# Mutating a nanobody against a DUF1797 family protein

The target is a DUF1797 family protein from the Terrabacteria group.

Target sequence: MDKSELSAILKRLEAMRTTEATEVQSRRFEKEGVQRGQVAYDPATSTYTLQEFNPDQTFEFDNIDLVAIELYDLLTDN

Starting nanobody, numbered sequentially along the chain: AVQLQASGGGFVQPGGSLRLSCAASGFTVDDYLMGWFRQAPGKEREFVSAITAGGGNTYYADSVKGRFTISRDNSKNTVYLQMNSLRAEDTATYYCAAGDRARGFRLSDFYWGQGTQVTVSS

Backbone model:
Amino acid sequence: MDKSELSAILKRLEAMRTTEATEVQSRRFEKEGVQRGQVAYDPATSTYTLQEFNPDQTFEFDNIDLVAIELYDLLTDN
Amino acid sequence: AVQLQASGGGFVQPGGSLRLSCAASGFTVDDYLMGWFRQAPGKEREFVSAITAGGGNTYYADSVKGRFTISRDNSKNTVYLQMNSLRAEDTATYYCAAGDRARGFRLSDFYWGQGTQVTVSS
Repeated sequence: MDKSELSAILKRLEAMRTTEATEVQSRRFEKEGVQRGQVAYDPATSTYTLQEFNPDQTFEFDNIDLVAIELYDLLTDN
Repeated sequence: AVQLQASGGGFVQPGGSLRLSCAASGFTVDDYLMGWFRQAPGKEREFVSAITAGGGNTYYADSVKGRFTISRDNSKNTVYLQMNSLRAEDTATYYCAAGDRARGFRLSDFYWGQGTQVTVSS
């Protein structure tokens, strides 16, 4: 289990929730210098939205651990 | 029809071990994100562990890392949760769940099994 990157992902996602901003917060995620995804957090709905690239897909999550898992899987894709 | 059957719960002393099983029908466990969640009385359901489709990356909540191991046996279409070094705070109803990317990743979109009770008491 190669999980140091997962811990970093979780920390970034948690920081999006602890920000006092009332607006949607967004963070980009890259693999080897190429943006593979972008996560937005809407505090009004407590919803994470993951936008994956190549192929382009969008998913909604209501659980932070599931977002982290999907991001980790995306960023470790061989 | 998709069905998940969780089993293997019971009573155990602190420090003990249990192995939960989640037998699936109507789909192949290798094709879905398979997860374990738990809910103690008066608390919200919380994530425990998951194994991803295909390559089988595994994930654990911090509270169970190093003590619990999720695994998948494709020949039996079953996912397991090996729980070691159990503590009183692990007492909960444990639920098996399956997530299909085509349906989405909200918990209400998952397929859920019946719970199996785990009680850790001295």

All structures and binding effects here are computed, and none has been tested by experiment.

## 1. T58D

T58D, in the nanobody's CDR2, is predicted to improve binding. Thr58 only grazes the target's Lys3, whereas Asp58 forms a salt bridge and a backbone hydrogen bond with it, so charge pairing probably contributes. The binder's Thr52 also gains a hydrogen bond to target Asp73. This variant becomes the working design.

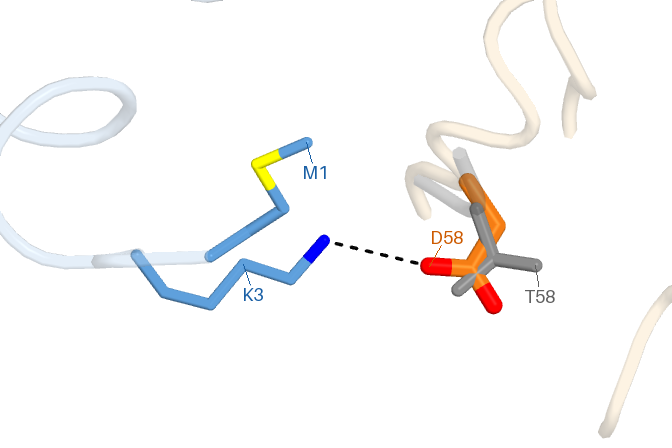
T58D near target Met1 and Lys3, with the old side chain gray, the new one orange and target residues blue. Throughout, dashed lines are the polar contacts of just the one model drawn; the discussion ignores those that don't recur across predictions.

## 2. D58I/L107F

D58I/L107F is expected to hurt binding. In CDR3, Phe107 keeps leucine's backbone hydrogen bond to target Asp62 and rests against Asn63 and Leu66. Nonpolar Ile58, however, lets go of target Lys3, and the binder's Thr52 loses its bond to Asp73. These losses may outweigh the new packing, and neither mutation is kept.

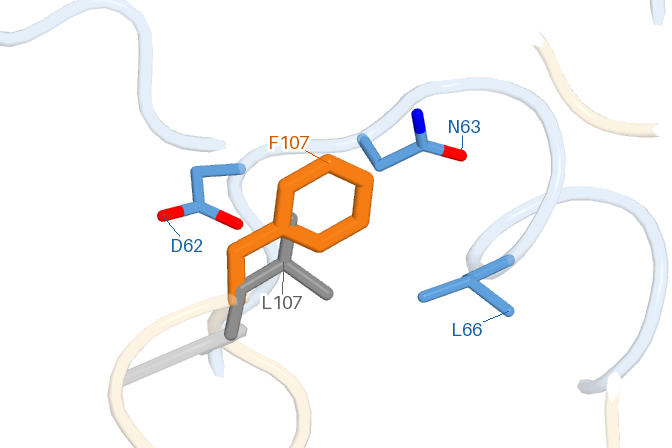
L107F beside target Asp62, Asn63 and Leu66.

## 3. N57G/R106Y/L107N

The N57G/R106Y/L107N variant is predicted to bind far more weakly and is dropped. In the working design, Asn57 hydrogen-bonds to target Asp73 and Thr76, Arg106 pairs with target Glu60, and Leu107 lies against target Asp62. The variant cannot be placed reliably on the target, so its contacts are unknown and no single mutation can be blamed.

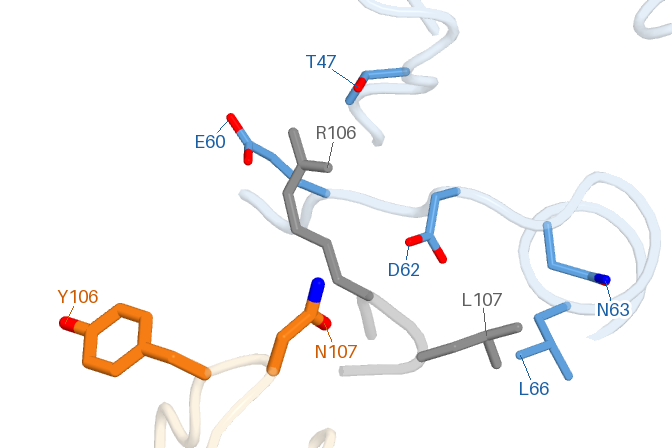
R106Y and L107N overlaid on the earlier design's pose, near target Thr47, Glu60 and Asp62.

## 4. T52Y/F105Y

T52Y/F105Y is expected to reduce affinity sharply. Tyr52 trades threonine's hydrogen bond to target Asp73 for one to Glu70. In CDR3, Tyr105 still touches target Phe59 and Phe61 but leaves Glu70. Added bulk may disturb the fit along the target helix, though this pair cannot separate the two effects. The working design stays as it is.

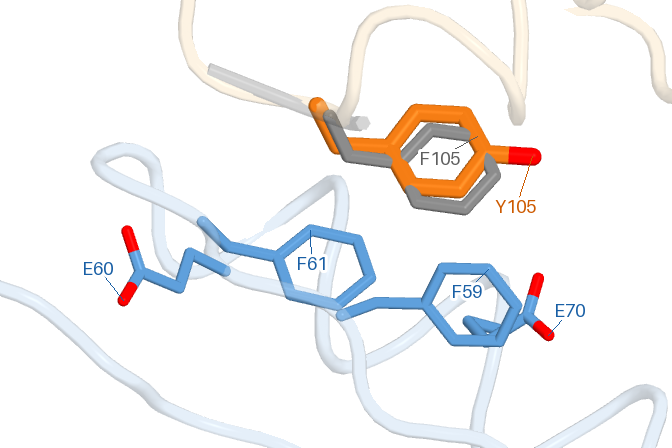
F105Y among target Phe59, Glu60, Phe61 and Glu70.

## 5. Y59S

With Y59S, the nanobody is predicted to bind more tightly. Tyr59 in CDR2 touches target Leu6, Asp65 and Ile69 and hydrogen-bonds to Asp65, while serine retains only the Ile69 contact. Those losses do not explain the gain, but the binder's Leu33 now reaches target Glu70, perhaps reflecting a better overall fit. Ser59 joins Asp58 in the working design.

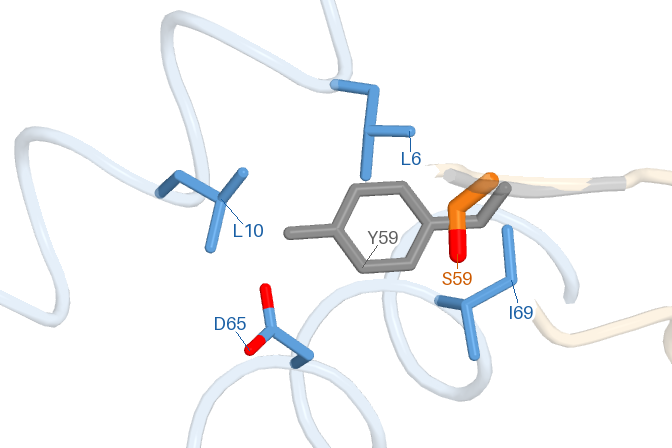
Y59S near target Leu6, Asp65 and Ile69.

## 6. T52P

T52P is predicted to impair binding severely and is discarded. Proline still touches target Ile69, but it has no hydroxyl to continue threonine's hydrogen bond to Asp73. The binder's Asn57 loses its bond to that aspartate too, suggesting that Thr52 helps organize this part of CDR2.

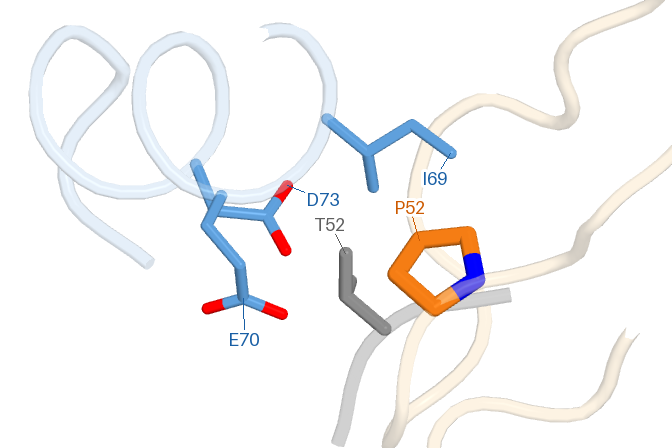
T52P facing target Ile69, Glu70 and Asp73.

## 7. R101S

R101S leaves predicted binding about the same, so Arg101 stays in CDR3. Serine keeps the contact with target Phe59 but gives up salt bridges to Glu52 and Glu70, and the binder's Asp58 loses its bridge to Lys3. Such charge pairs may earn little here once the cost of shedding water is paid.

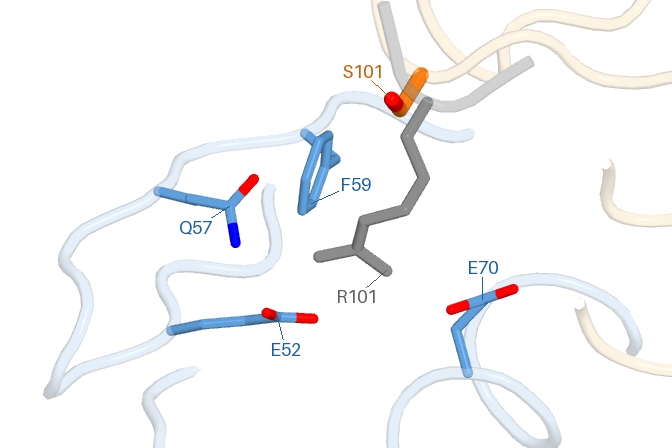
R101S near target Glu52, Phe59 and Glu70.

## 8. L33F/D58N/S59D

L33F/D58N/S59D is expected to hurt badly and is not kept. In CDR1, Phe33 touches target Leu66 and Ile69, where leucine touched Leu66 and Glu70. Asn58 replaces the salt bridge to target Lys3 with hydrogen bonding, and Asp59 brings a negative charge close to target Asp65. Repulsion is one plausible cause, and the lost bond from binder Thr52 to target Asp73 is another.

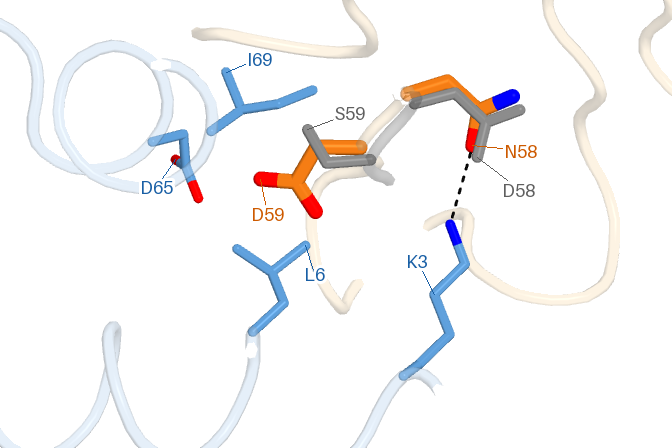
D58N and S59D beside target Lys3, Leu6, Asp65 and Ile69.

## 9. T52H

Much weaker binding is predicted for T52H. Histidine lies against target Ile69 and Asp73 without reproducing threonine's hydrogen bond, while the binder's Leu33 and Phe37 come away from target Leu66. The larger ring may shift the neighboring surfaces. Thr52 remains.

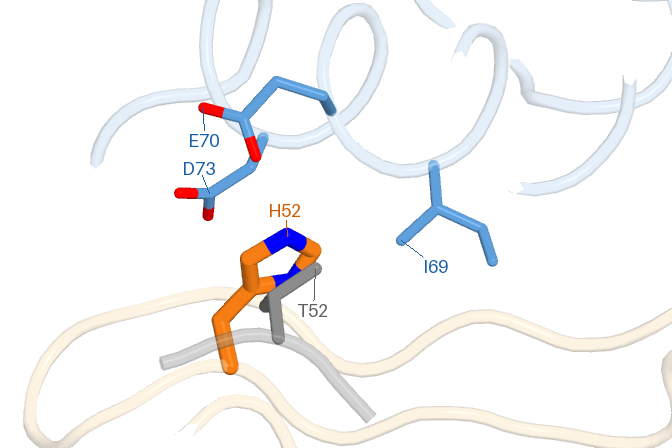
T52H alongside target Ile69, Glu70 and Asp73.

## 10. F105D/R106S

F105D/R106S is expected to reduce affinity greatly and is set aside. In the working design, Phe105 nestles against target Phe59, Phe61 and Glu70, Arg106 forms a salt bridge with Glu60, and both bond to the backbone of that glutamate. The variant has no trustworthy modeled placement, but chemistry suggests that aspartate would suit this aromatic, acid-flanked patch poorly.

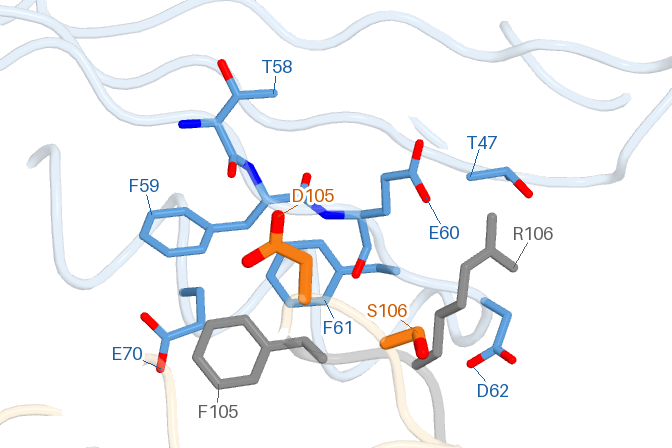
F105D and R106S overlaid on the earlier design's pose, near target Phe59, Glu60, Phe61 and Glu70.

## 11. T52R

T52R is predicted to impair binding heavily. Arginine forms salt bridges with target Glu70 and Asp73 but abandons threonine's contact with Ile69. Binder Phe37 also parts from target Leu66, and binder Asp58 loses its bridge to Lys3. Complementary charge apparently cannot make up for a poor fit, and the mutation is dropped.

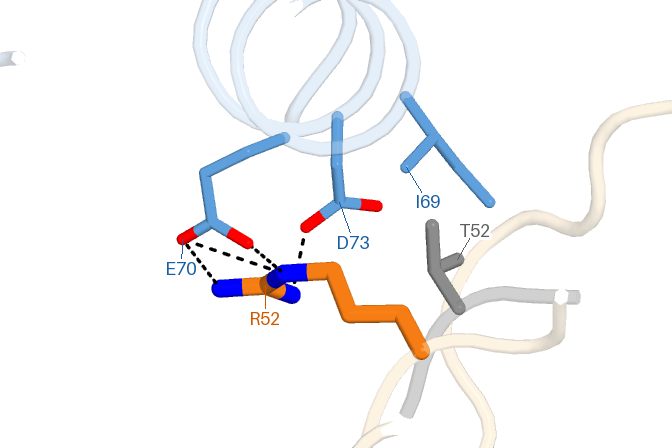
T52R next to target Ile69, Glu70 and Asp73.

## 12. L33Y/D58T/S59Y

The L33Y/D58T/S59Y variant is predicted to bind much more weakly. Tyr33 exchanges target Glu70 for Ile69, Thr58 releases target Lys3, and Tyr59 spreads over target Leu6, Ile69 and Tyr72. Tyr59 also hydrogen-bonds to Asp73, while the binder's Thr52 stops doing so. Undoing two earlier gains probably accounts for part of the decline, and nothing is carried forward.

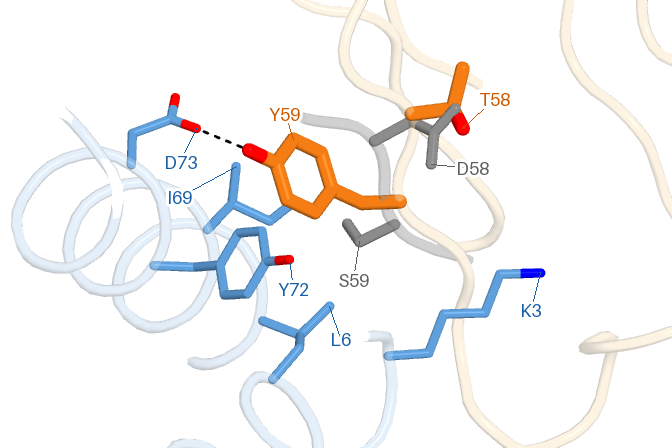
S59Y and D58T near target Lys3, Ile69, Tyr72 and Asp73.

## 13. F105Y

On its own, F105Y is expected to make little difference, and Phe105 stays. Tyrosine preserves the packing against target Phe59, Phe61 and Glu70 and the backbone bond to Glu60. This points to T52Y as the likelier problem in variant 4, although the working design has since changed at position 59.

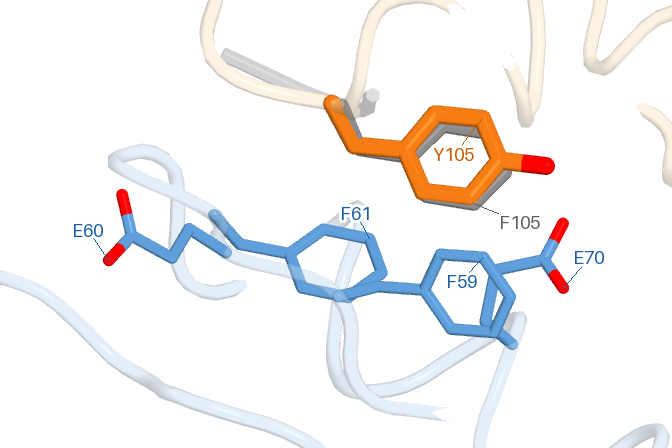
F105Y against target Phe59, Glu60, Phe61 and Glu70.

## 14. R106Q

Predicted affinity is essentially unchanged by R106Q. Glutamine keeps the backbone bond to target Glu60 and replaces the salt bridge with a hydrogen bond, though the bond to target Thr47 disappears. Backbone pairing with this strand may matter more than positive charge. The working design retains Arg106.

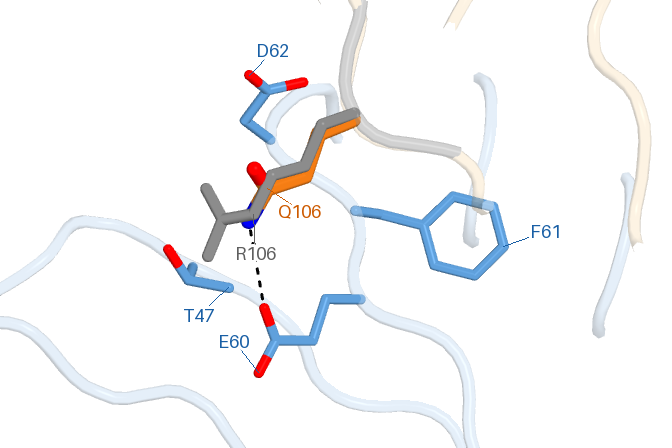
R106Q beside target Thr47, Glu60 and Asp62.

## 15. N57T/D58Y

N57T/D58Y is expected to enhance affinity. Like asparagine, Thr57 touches target Tyr72 and hydrogen-bonds to Asp73, but it also reaches Met1 and Ile69 and bonds to Asn78 in place of Thr76. Tyr58 swaps the salt bridge with target Lys3 for packing against Met1. Broader nonpolar contact may repay the lost charge pair. Both mutations enter the working design, with their separate contributions unknown.

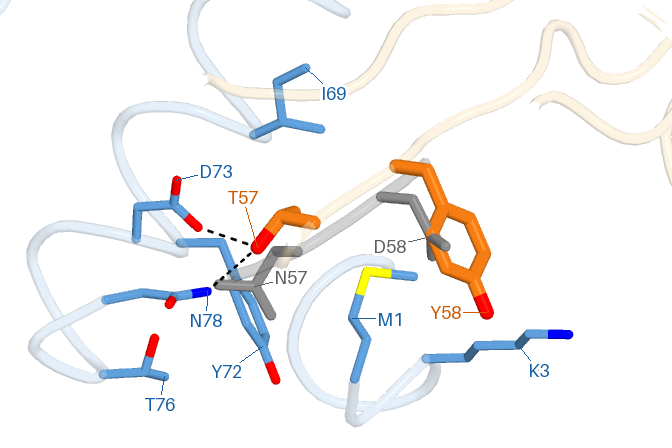
N57T and D58Y near target Met1, Lys3, Ile69, Tyr72 and Asp73.

## 16. Y58T/A102S

Y58T/A102S is predicted to weaken binding and is not adopted. Thr58 loses tyrosine's contact with target Met1 and only brushes Leu6 and Ile69, while the bond from binder Thr52 to target Asp73 disappears. Position 102 in CDR3 makes no lasting contact as either residue, so Y58T is the likelier cause, though it is not isolated.

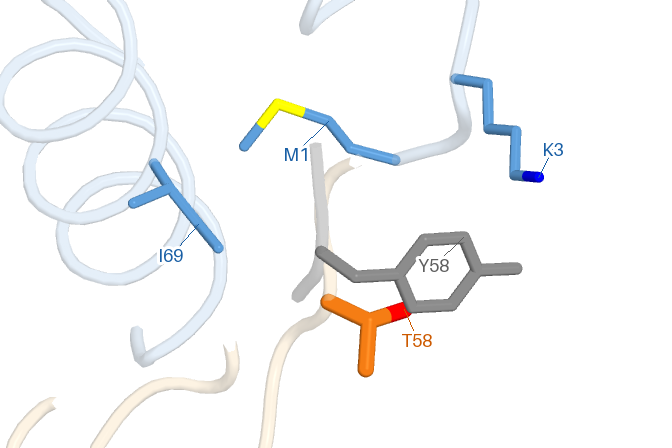
Y58T near target Met1, Lys3 and Ile69.

## 17. G55N/S59Q/L107Y

G55N/S59Q/L107Y is expected to help, and all three mutations are kept. Asn55 reaches target Asp73, where glycine had no stable contact. Gln59 settles against target Asp65, which serine only skimmed. Tyr107 retains the backbone bond to target Asp62 and adds packing against Asp62 and Asn63. The larger polar side chains may fill out this polar surface, but none can be credited alone.

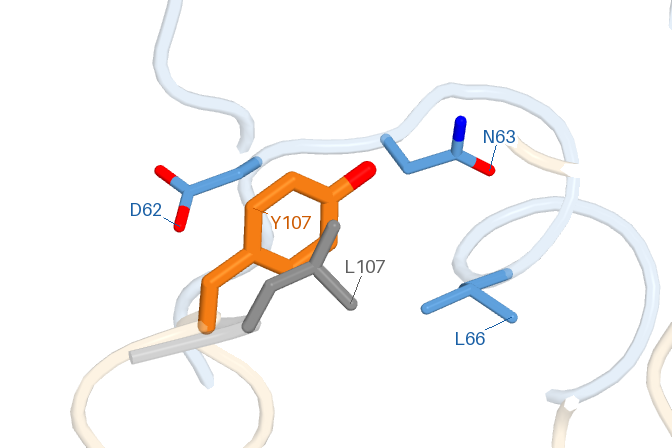
L107Y alongside target Asp62, Asn63 and Leu66.

## What this target wants from a binder

The best design overall is variant 17, which carries G55N/N57T/T58Y/Y59Q/L107Y relative to the starting nanobody and is predicted to bind far more tightly.

Final sequence: AVQLQASGGGFVQPGGSLRLSCAASGFTVDDYLMGWFRQAPGKEREFVSAITAGNGTYQYADSVKGRFTISRDNSKNTVYLQMNSLRAEDTATYYCAAGDRARGFRYSDFYWGQGTQVTVSS

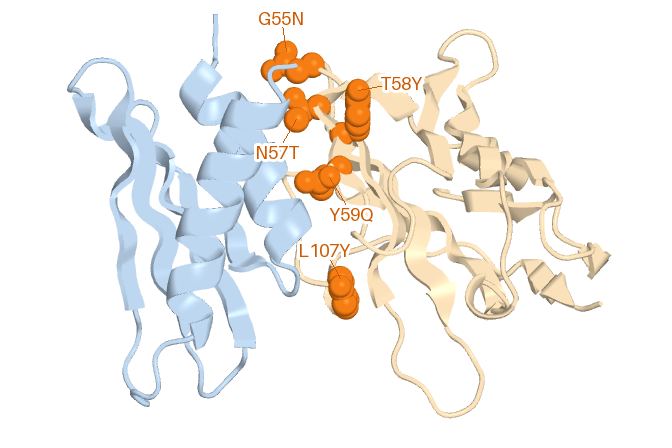
The final complex, with the target pale blue, the binder pale orange and side chains that differ from the start as orange spheres.

In CDR2, the predictions favor small hydrogen-bonding side chains against the target helix bearing Ile69 and Asp73. The binder's Thr52 is the clearest case, since it touches the first and bonds to the second, and Thr57 does likewise. Position 58 does best when it engages the target's N-terminus, through aspartate at Lys3 or, together with Thr57, tyrosine at Met1. At binder position 59, serine is favored over tyrosine, and glutamine works as part of the final combination.

In CDR3, the models favor an aromatic ring at 105 against target Phe59 and Phe61, with backbone hydrogen bonds from binder residues 105 to 107 to target Glu60 and Asp62. Tyrosine fits at 107, and the charge of either Arg101 or Arg106 appears dispensable. The binder's Leu33, Phe110 and framework Phe47 supply hydrophobic cover for target Leu66.

The predictions argue most strongly against proline or bulky residues at binder position 52. Less certainly, because the mutations came in groups, they disfavor aromatic rings at 33 and aspartate at 59 or 105, close to the target's own acids. Although this surface is acidic, they appear to reward close fit and well-placed hydrogen bonds more than extra salt bridges.